# Design review of a minibinder against RecA

The target was recombinase RecA from Pseudomonadota, represented by a sequence that may cover only one domain.

Target sequence: MGNLLPTAEPKKTFSKSTALLPHKEDNMPFSEVEKHDLLSQKGIGPTILKRLMEMGLDDVKILAATSPDFILQRGAEITGSTCWRNSPQARNAIETAVNWAKSKV

Starting 90-residue minibinder: MSARERRRERLLERFMQFADDSYDEAKEAVRKNAGDPERAIRAIERIKARLRRRYEAVVRMVPGDTSEFDKLYEENEEGMDELIRFVRAQ

Folding the sequences together gives this model.
Amino acid sequence: MGNLLPTAEPKKTFSKSTALLPHKEDNMPFSEVEKHDLLSQKGIGPTILKRLMEMGLDDVKILAATSPDFILQRGAEITGSTCWRNSPQARNAIETAVNWAKSKV
Amino acid sequence: MSARERRRERLLERFMQFADDSYDEAKEAVRKNAGDPERAIRAIERIKARLRRRYEAVVRMVPGDTSEFDKLYEENEEGMDELIRFVRAQ
Repeated sequence: MGNLLPTAEPKKTFSKSTALLPHKEDNMPFSEVEKHDLLSQKGIGPTILKRLMEMGLDDVKILAATSPDFILQRGAEITGSTCWRNSPQARNAIETAVNWAKSKV
Repeated sequence: MSARERRRERLLERFMQFADDSYDEAKEAVRKNAGDPERAIRAIERIKARLRRRYEAVVRMVPGDTSEFDKLYEENEEGMDELIRFVRAQ
């Protein structure tokens, strides 16, 4: 309730060192503002964020259109472990993330 | 799955939950101390230290490859450091 993690702009960063090159990917990965907004959601932490990024789901439109069951199965495949897929906390977090994304589209 | 593998999975699940809870606690510390960044940062530093101690204890219990535990720890430590940088930039 209220802003648990402010979405204030992060310090400008030059981590986008390839911004001036011909594009190597067509997607629009999460902005720093989007990452902080998602991380502010209850139960969302760096691990869930990293897994979404590893799956190529760090795009609001793509994430909003992706089934939570698919994400949980894919996460288990990437980690080689079923503990993430079987965790009620992970399921709740993934549902939160998908719903968050739907609220932005 | 062998008994050793089941124990490894339980340790991983418990550490994952502990790390997630720790990050939530750090976010709460920022919210509760919105007007006092130094207090927020001290709280986050205490949470980071506790996470490191739990990580060190857990990896001693895991024979062989600890890479999944290492990854979880690194992700959450980095996340808390980013949170500290955010608080300092306010």

The site comprised two stretches of the target: Leu39 to Glu54, with a glycine-containing loop and the basic Lys50 and Arg51, and Thr79 to Ala90, around Cys83. The binder met them with helices 1 and 3.

All structures and outcomes here are a structural model's predictions, plausible but never measured. In each round, a script made two mutations in the reference, the best binder so far.

## Round 1: D24I and L72Q

Binder Asp24 grazed target Gly43, and Leu72 rested against target Thr47. The calculation strongly disfavored their replacement. No reliable pose emerged, so contacts could not explain the loss.

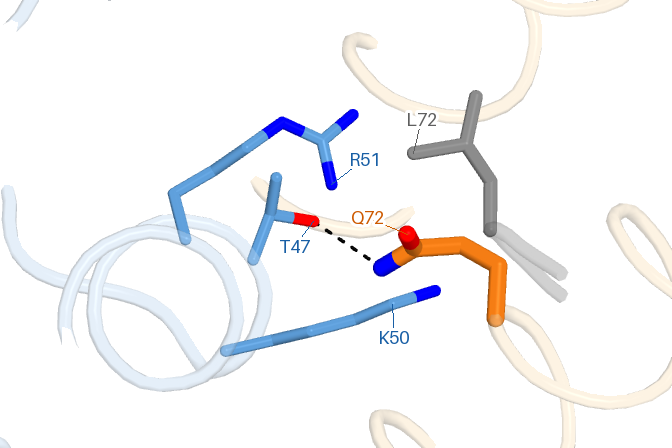
L72Q, with the old side chain in gray, the new one in orange, and target Thr47, Lys50 and Arg51 in blue. Each close-up shows one of several predicted models, with close polar atoms joined by dashes; a bond that most other predictions lack is treated as absent in the text.

## Round 2: E68I and F86V

In helix 3, Glu68 brushed target Thr79 and Ser81, while Phe86 had no lasting contact. Predicted binding was essentially unchanged, and the reference stayed. Ile68 and Val86 only skimmed target Thr79 and His36, respectively, suggesting peripheral positions.

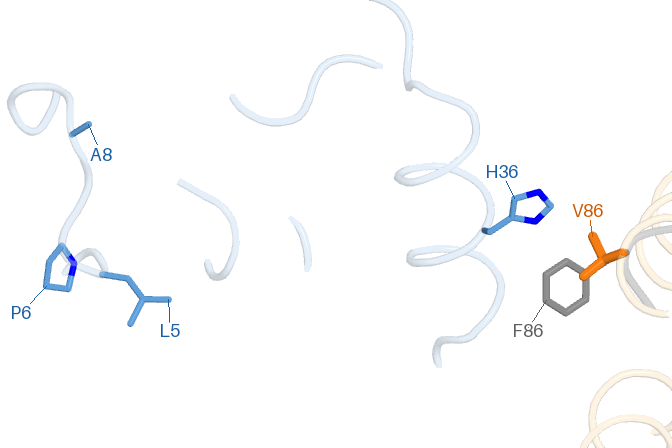
F86V with target Leu5, Pro6, Ala8 and His36.

## Round 3: E13D and Q17F

In helix 1, Glu13 grazed target Cys83, and Gln17 hydrogen-bonded to target Gln89. The variant was predicted to bind far more weakly. Asp13 settled against Cys83 and Phe17 against target Ala90, but the pose shifted, separating binder Leu12 from Cys83 and binder Lys71 from target Glu54. A bulky ring replacing a polar group may have forced the move.

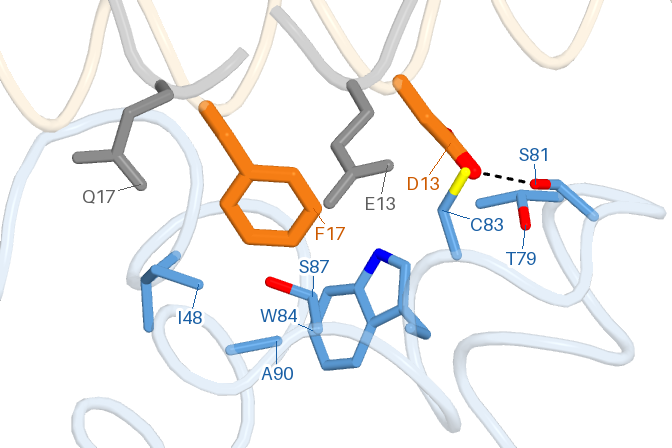
Q17F and E13D with target residues including Cys83, Trp84, Ser87 and Ala90.

## Round 4: V30L and E68T

Binder Val30 had no persistent target contact, and Glu68 lightly touched target Thr79 and Ser81. The pair was computed to be unfavorable. Leu30 remained off the interface and Thr68 still grazed Thr79, leaving the loss unexplained.

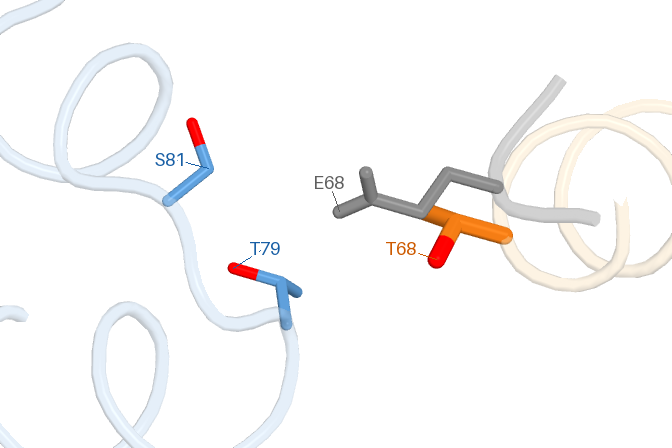
E68T with target Thr79 and Ser81.

## Round 5: E28M and L83I

Neither Glu28 in helix 1 nor Leu83 in helix 3 consistently touched the target. By the model, the variant was much less likely to bind. The new residues also lacked steady contacts, while binder Asn76 lost its packing against target Pro46. The effect may have been indirect.

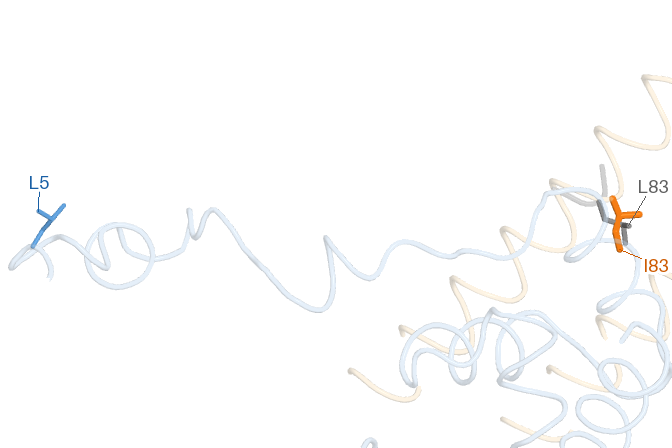
L83I with target Leu5.

## Round 6: E9Y and E75Q

Binder Glu9 hydrogen-bonded to target Ser81. Binder Glu75 hydrogen-bonded to the target's Thr47, lay against its Lys50 and formed a salt bridge with its Arg51. Predicted binding weakened sharply.

Tyr9 only brushed target Ser81 and Cys83. Gln75 kept Thr47 and Lys50 but lost the salt bridge, and binder Lys71 lost its bridge to target Glu54. Removing negative charge beside a basic patch plausibly hurt, as might losing the Ser81 bond.

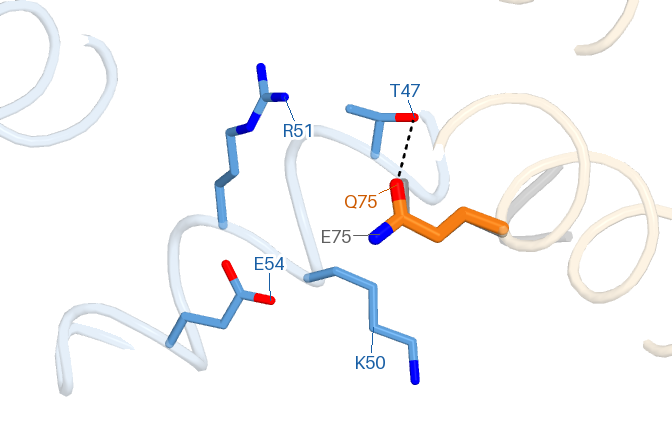
E75Q with target Thr47, Lys50, Arg51 and Glu54.

## Round 7: E13I and Q90V

Binder Glu13 skimmed target Cys83, while the terminal Gln90 had no stable partner. The calculation disfavored the pair. Ile13 packed against target Ser87, binder Glu9 gained contact with Cys83, and Val90 stayed free. These contacts did not explain the decline.

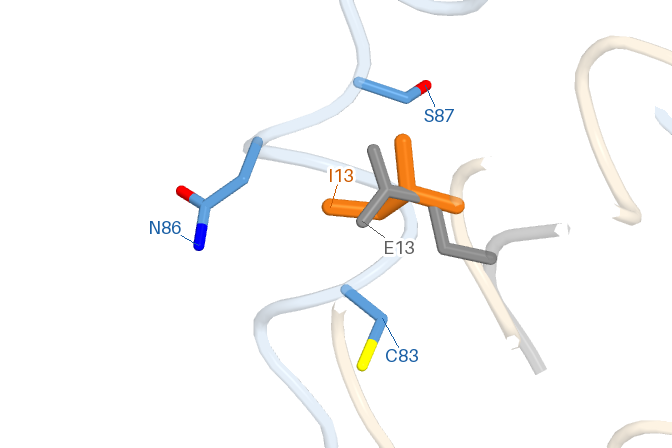
E13I with target Cys83, Asn86 and Ser87.

## Round 8: M16F and L83K

Met16 in helix 1 lay against target Cys83 and Trp84, while binder Leu83 was off the interface. This variant was predicted to bind more tightly and replaced the starting design as the reference.

Phe16 reached target Thr47, Ile48 and Ala90. Binder Asp20 and Asp24 gained hydrogen bonds to the backbone of target Gly45 and Gly43, respectively, and binder Glu13 met target Ser87. The ring probably seated helix 1 better by spanning both stretches of the site. Lys83 made no steady contact, but an indirect contribution could not be excluded.

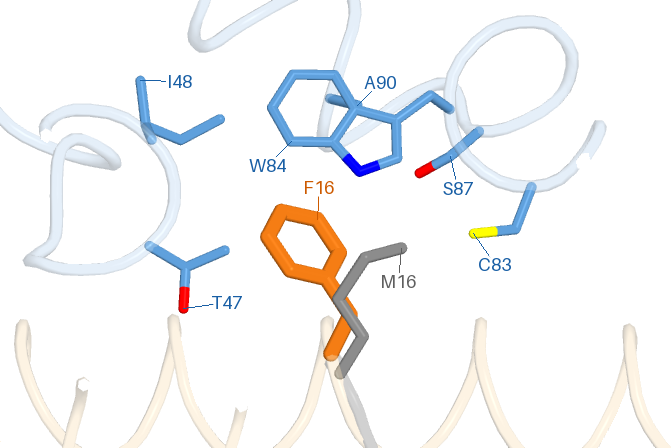
M16F with target Thr47, Ile48, Cys83, Trp84, Ser87 and Ala90.

## Round 9: Q17E and L72I

In the new reference, Gln17 rested on target Gln89 and Leu72 on target Thr47. The calculation favored the mutations, and both were carried forward.

Glu17 kept the packing, hydrogen-bonded to target Ser87 and made a backbone hydrogen bond with Gln89. Ile72 only grazed target Thr47 and Arg51, while binder Glu75 gained packing against target Pro46 and Thr47. Carboxylates accept hydrogen bonds well, and isoleucine may have left room for Glu75, so either mutation could have helped.

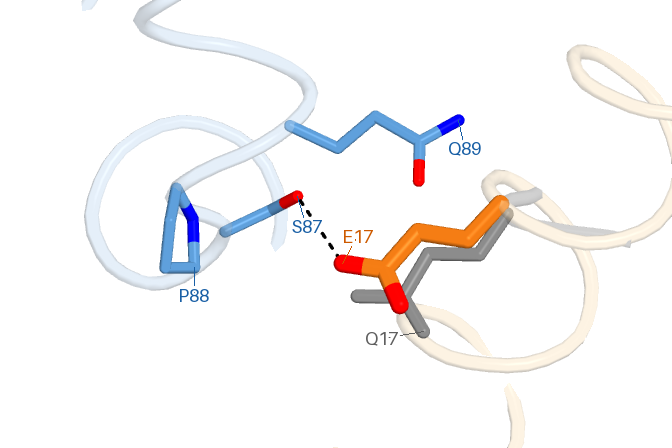
Q17E with target Ser87, Pro88 and Gln89.

## Round 10: I72E and E75M

Binder Ile72 brushed target Thr47 and Arg51, while Glu75 engaged target Pro46, Thr47, Lys50 and Arg51. The result was computed to be highly unfavorable. Glu72 hydrogen-bonded to Thr47, but Met75 kept only Lys50, and binder Phe16 lost target Ile48. Losing the charge at 75, placing a polar group at 72, or both may have been responsible, echoing rounds 6 and 1.

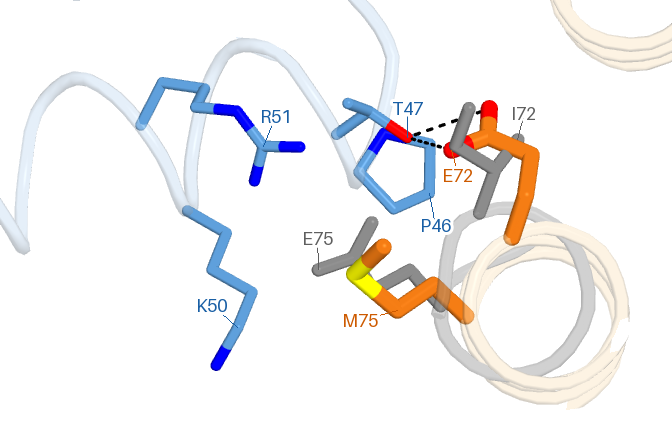
E75M and I72E with target Pro46, Thr47, Lys50 and Arg51.

## Round 11: E13K and F16H

Binder Glu13 lay against target Cys83 and Ser87, and Phe16 against target Thr47, Ile48, Cys83 and Ala90. The calculation showed no clear preference, so the reference stood. Lys13 added target Trp84, while His16 packed against Thr47 and Trp84 and hydrogen-bonded to the latter. That bond may have offset lost nonpolar contact.

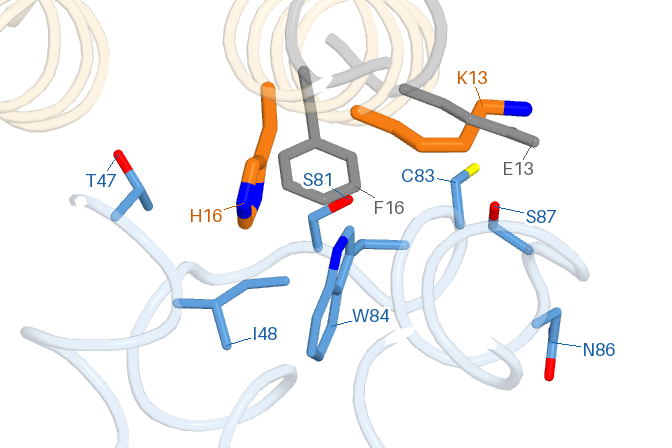
F16H and E13K with target residues including Thr47, Ile48, Cys83 and Trp84.

## Round 12: Y23M and I72L

Tyr23 in helix 1 covered target Leu39, Gly45 and Pro46, while Ile72 skimmed target Thr47 and Arg51. Binding became far less likely, by the model. Met23 retained only Pro46. Leu72 returned to Thr47, and binder Glu75 lost the packing it had gained in round 9. Methionine probably could not replace the broad ring, though the reversion may have shared the blame.

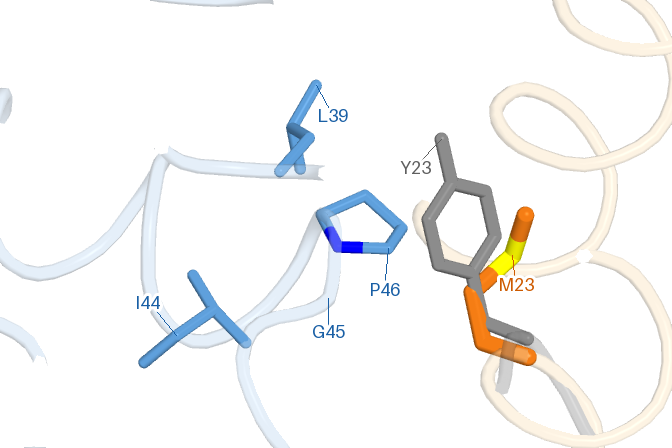
Y23M with target Leu39, Ile44, Gly45 and Pro46.

## Round 13: E68L and E75D

Both binder glutamates formed salt bridges with target Arg51 in the reference, and Glu68 also lay against target Thr79. Predicted binding hardly moved, and neither mutation was kept. Leu68 retained Thr79, and Asp75 touched only target Lys50. The bridges thus seemed dispensable, perhaps because aspartate still supplied negative charge near the basic patch.

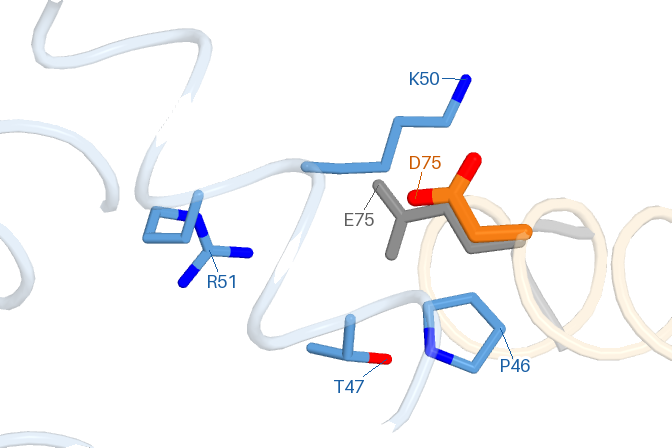
E75D with target Pro46, Thr47, Lys50 and Arg51.

## Round 14: E17S and E68Q

Binder Glu17 bonded to target Ser87 and Gln89, and Glu68 paired with target Arg51. The change was computed to be roughly neutral, leaving the reference in place. Ser17 hydrogen-bonded to Gln89, and Gln68 to the backbone of target Thr79. New bonds from binder Glu13 to Ser87 and binder Asp20 to Gln89 may have compensated for those lost.

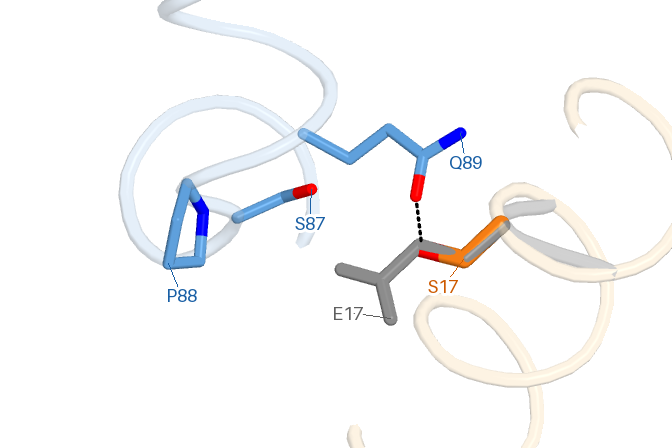
E17S with target Ser87, Pro88 and Gln89.

## Round 15: E9D and E17T

Binder Glu9 touched target Ser81 and hydrogen-bonded to target Thr82, while Glu17 held target Ser87 and Gln89. The variant was about as likely to bind, by the model, and was not adopted. Asp9 preserved the Thr82 bonds, and Thr17 rested on Gln89. Binder Glu13 and Asp20 again gained hydrogen bonds, suggesting an adaptable polar network.

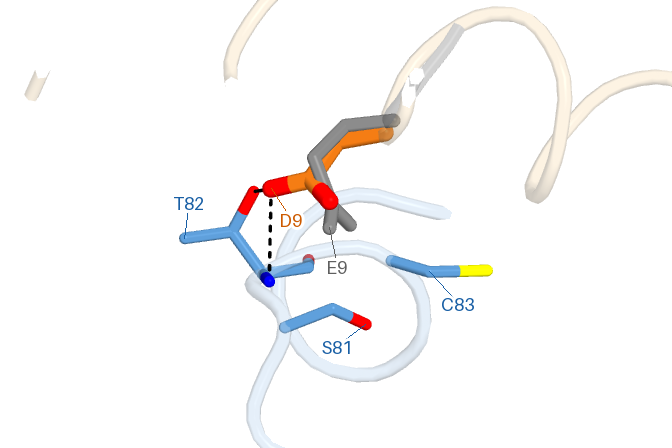
E9D with target Ser81, Thr82 and Cys83.

## Round 16: E13M and F86L

Binder Glu13 contacted target Cys83 and Ser87, while Phe86 had no regular partner. Computed binding stayed level, and the reference was retained. Met13 made the same contacts and Leu86 merely grazed target His36, suggesting that position 13 needed no charge.

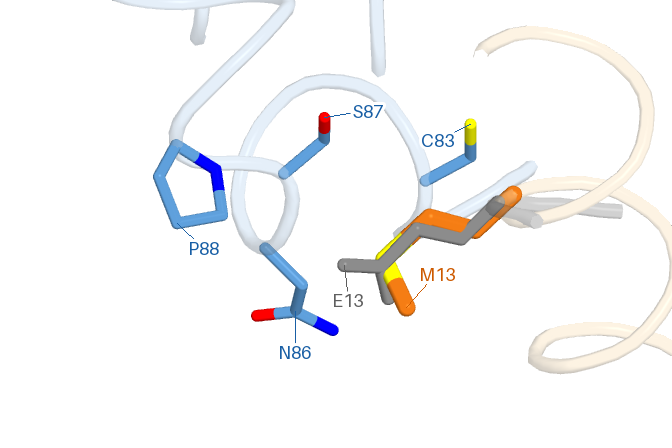
E13M with target Cys83, Asn86, Ser87 and Pro88.

## Round 17: E13I and E68D

Binder Glu13 sat against target Cys83 and Ser87, and Glu68 against target Arg51 and Thr79. Neither favored nor disfavored by the calculation, the pair was set aside. Ile13 added target Asn86, while Asp68 lost the salt bridge. Isoleucine at 13, part of the unfavorable pair in round 7, was apparently tolerable here.

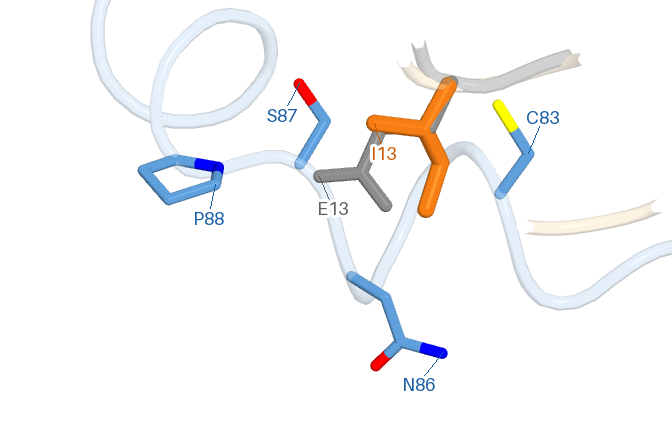
E13I with target Cys83, Asn86, Ser87 and Pro88.

## Round 18: E13Q and E75D

Binder Glu13 touched target Cys83 and Ser87, and Glu75 engaged target Pro46, Thr47, Lys50 and Arg51. Predicted affinity was similar, so the reference held. Gln13 kept both contacts, while Asp75 again kept only Lys50, supporting the inference that charge mattered more than reach at 75.

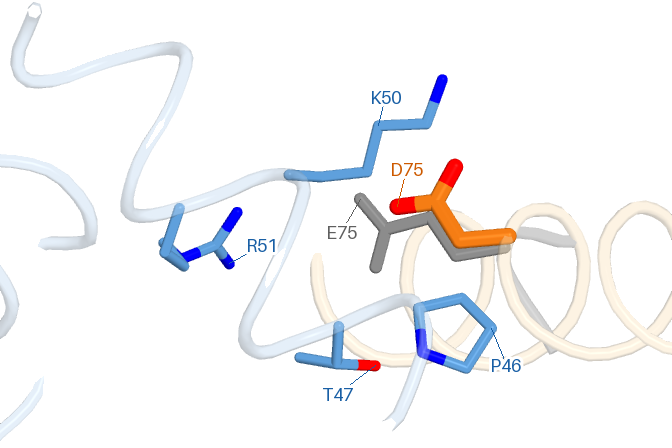
E75D with target Pro46, Thr47, Lys50 and Arg51.

## The resulting design

The best design came from round 9 and carried M16F, Q17E, L72I and L83K. It was predicted to bind far more tightly than the start, with a confidently modelled interface.

Final sequence: MSARERRRERLLERFFEFADDSYDEAKEAVRKNAGDPERAIRAIERIKARLRRRYEAVVRMVPGDTSEFDKIYEENEEGMDEKIRFVRAQ

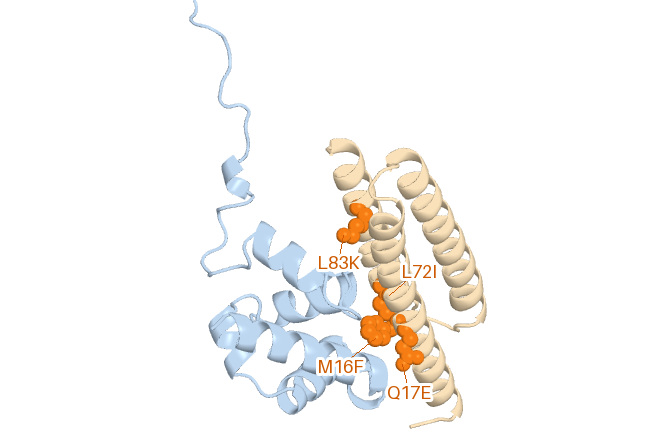
The whole final complex, with the target pale blue, the binder pale orange and side chains that differ from the start as orange spheres.

## What the predictions favored

Because mutations came in pairs, single-position preferences remained inferences. On binder helix 1, the predictions favored a ring at 16, with phenylalanine spanning target Thr47, Ile48, Cys83 and Ala90, and tyrosine at 23 over target Leu39, Gly45 and Pro46. An acid suited position 9 beside target Thr82, and glutamate, serine or threonine suited 17 beside target Gln89. Binder Asp20, Asp24 and Lys27 hydrogen-bonded to the target backbone between Leu39 and Gly45, although only Asp24 was ever varied.

On helix 3, the predictions favored a nonpolar residue at 72, preferably isoleucine, and either acid at 75 near target Lys50 and Arg51. Binder Asn76, never varied, held target Pro46 and Thr47. Binder positions 13, 68 and 86 accepted several side chains without gain.

Disfavored designs included those with a bulky ring at 17, methionine at 23, isoleucine at 24, a polar residue at 72 or an uncharged one at 75. Mutations outside the interface also warranted caution, since E28M with L83I was predicted to weaken binding greatly.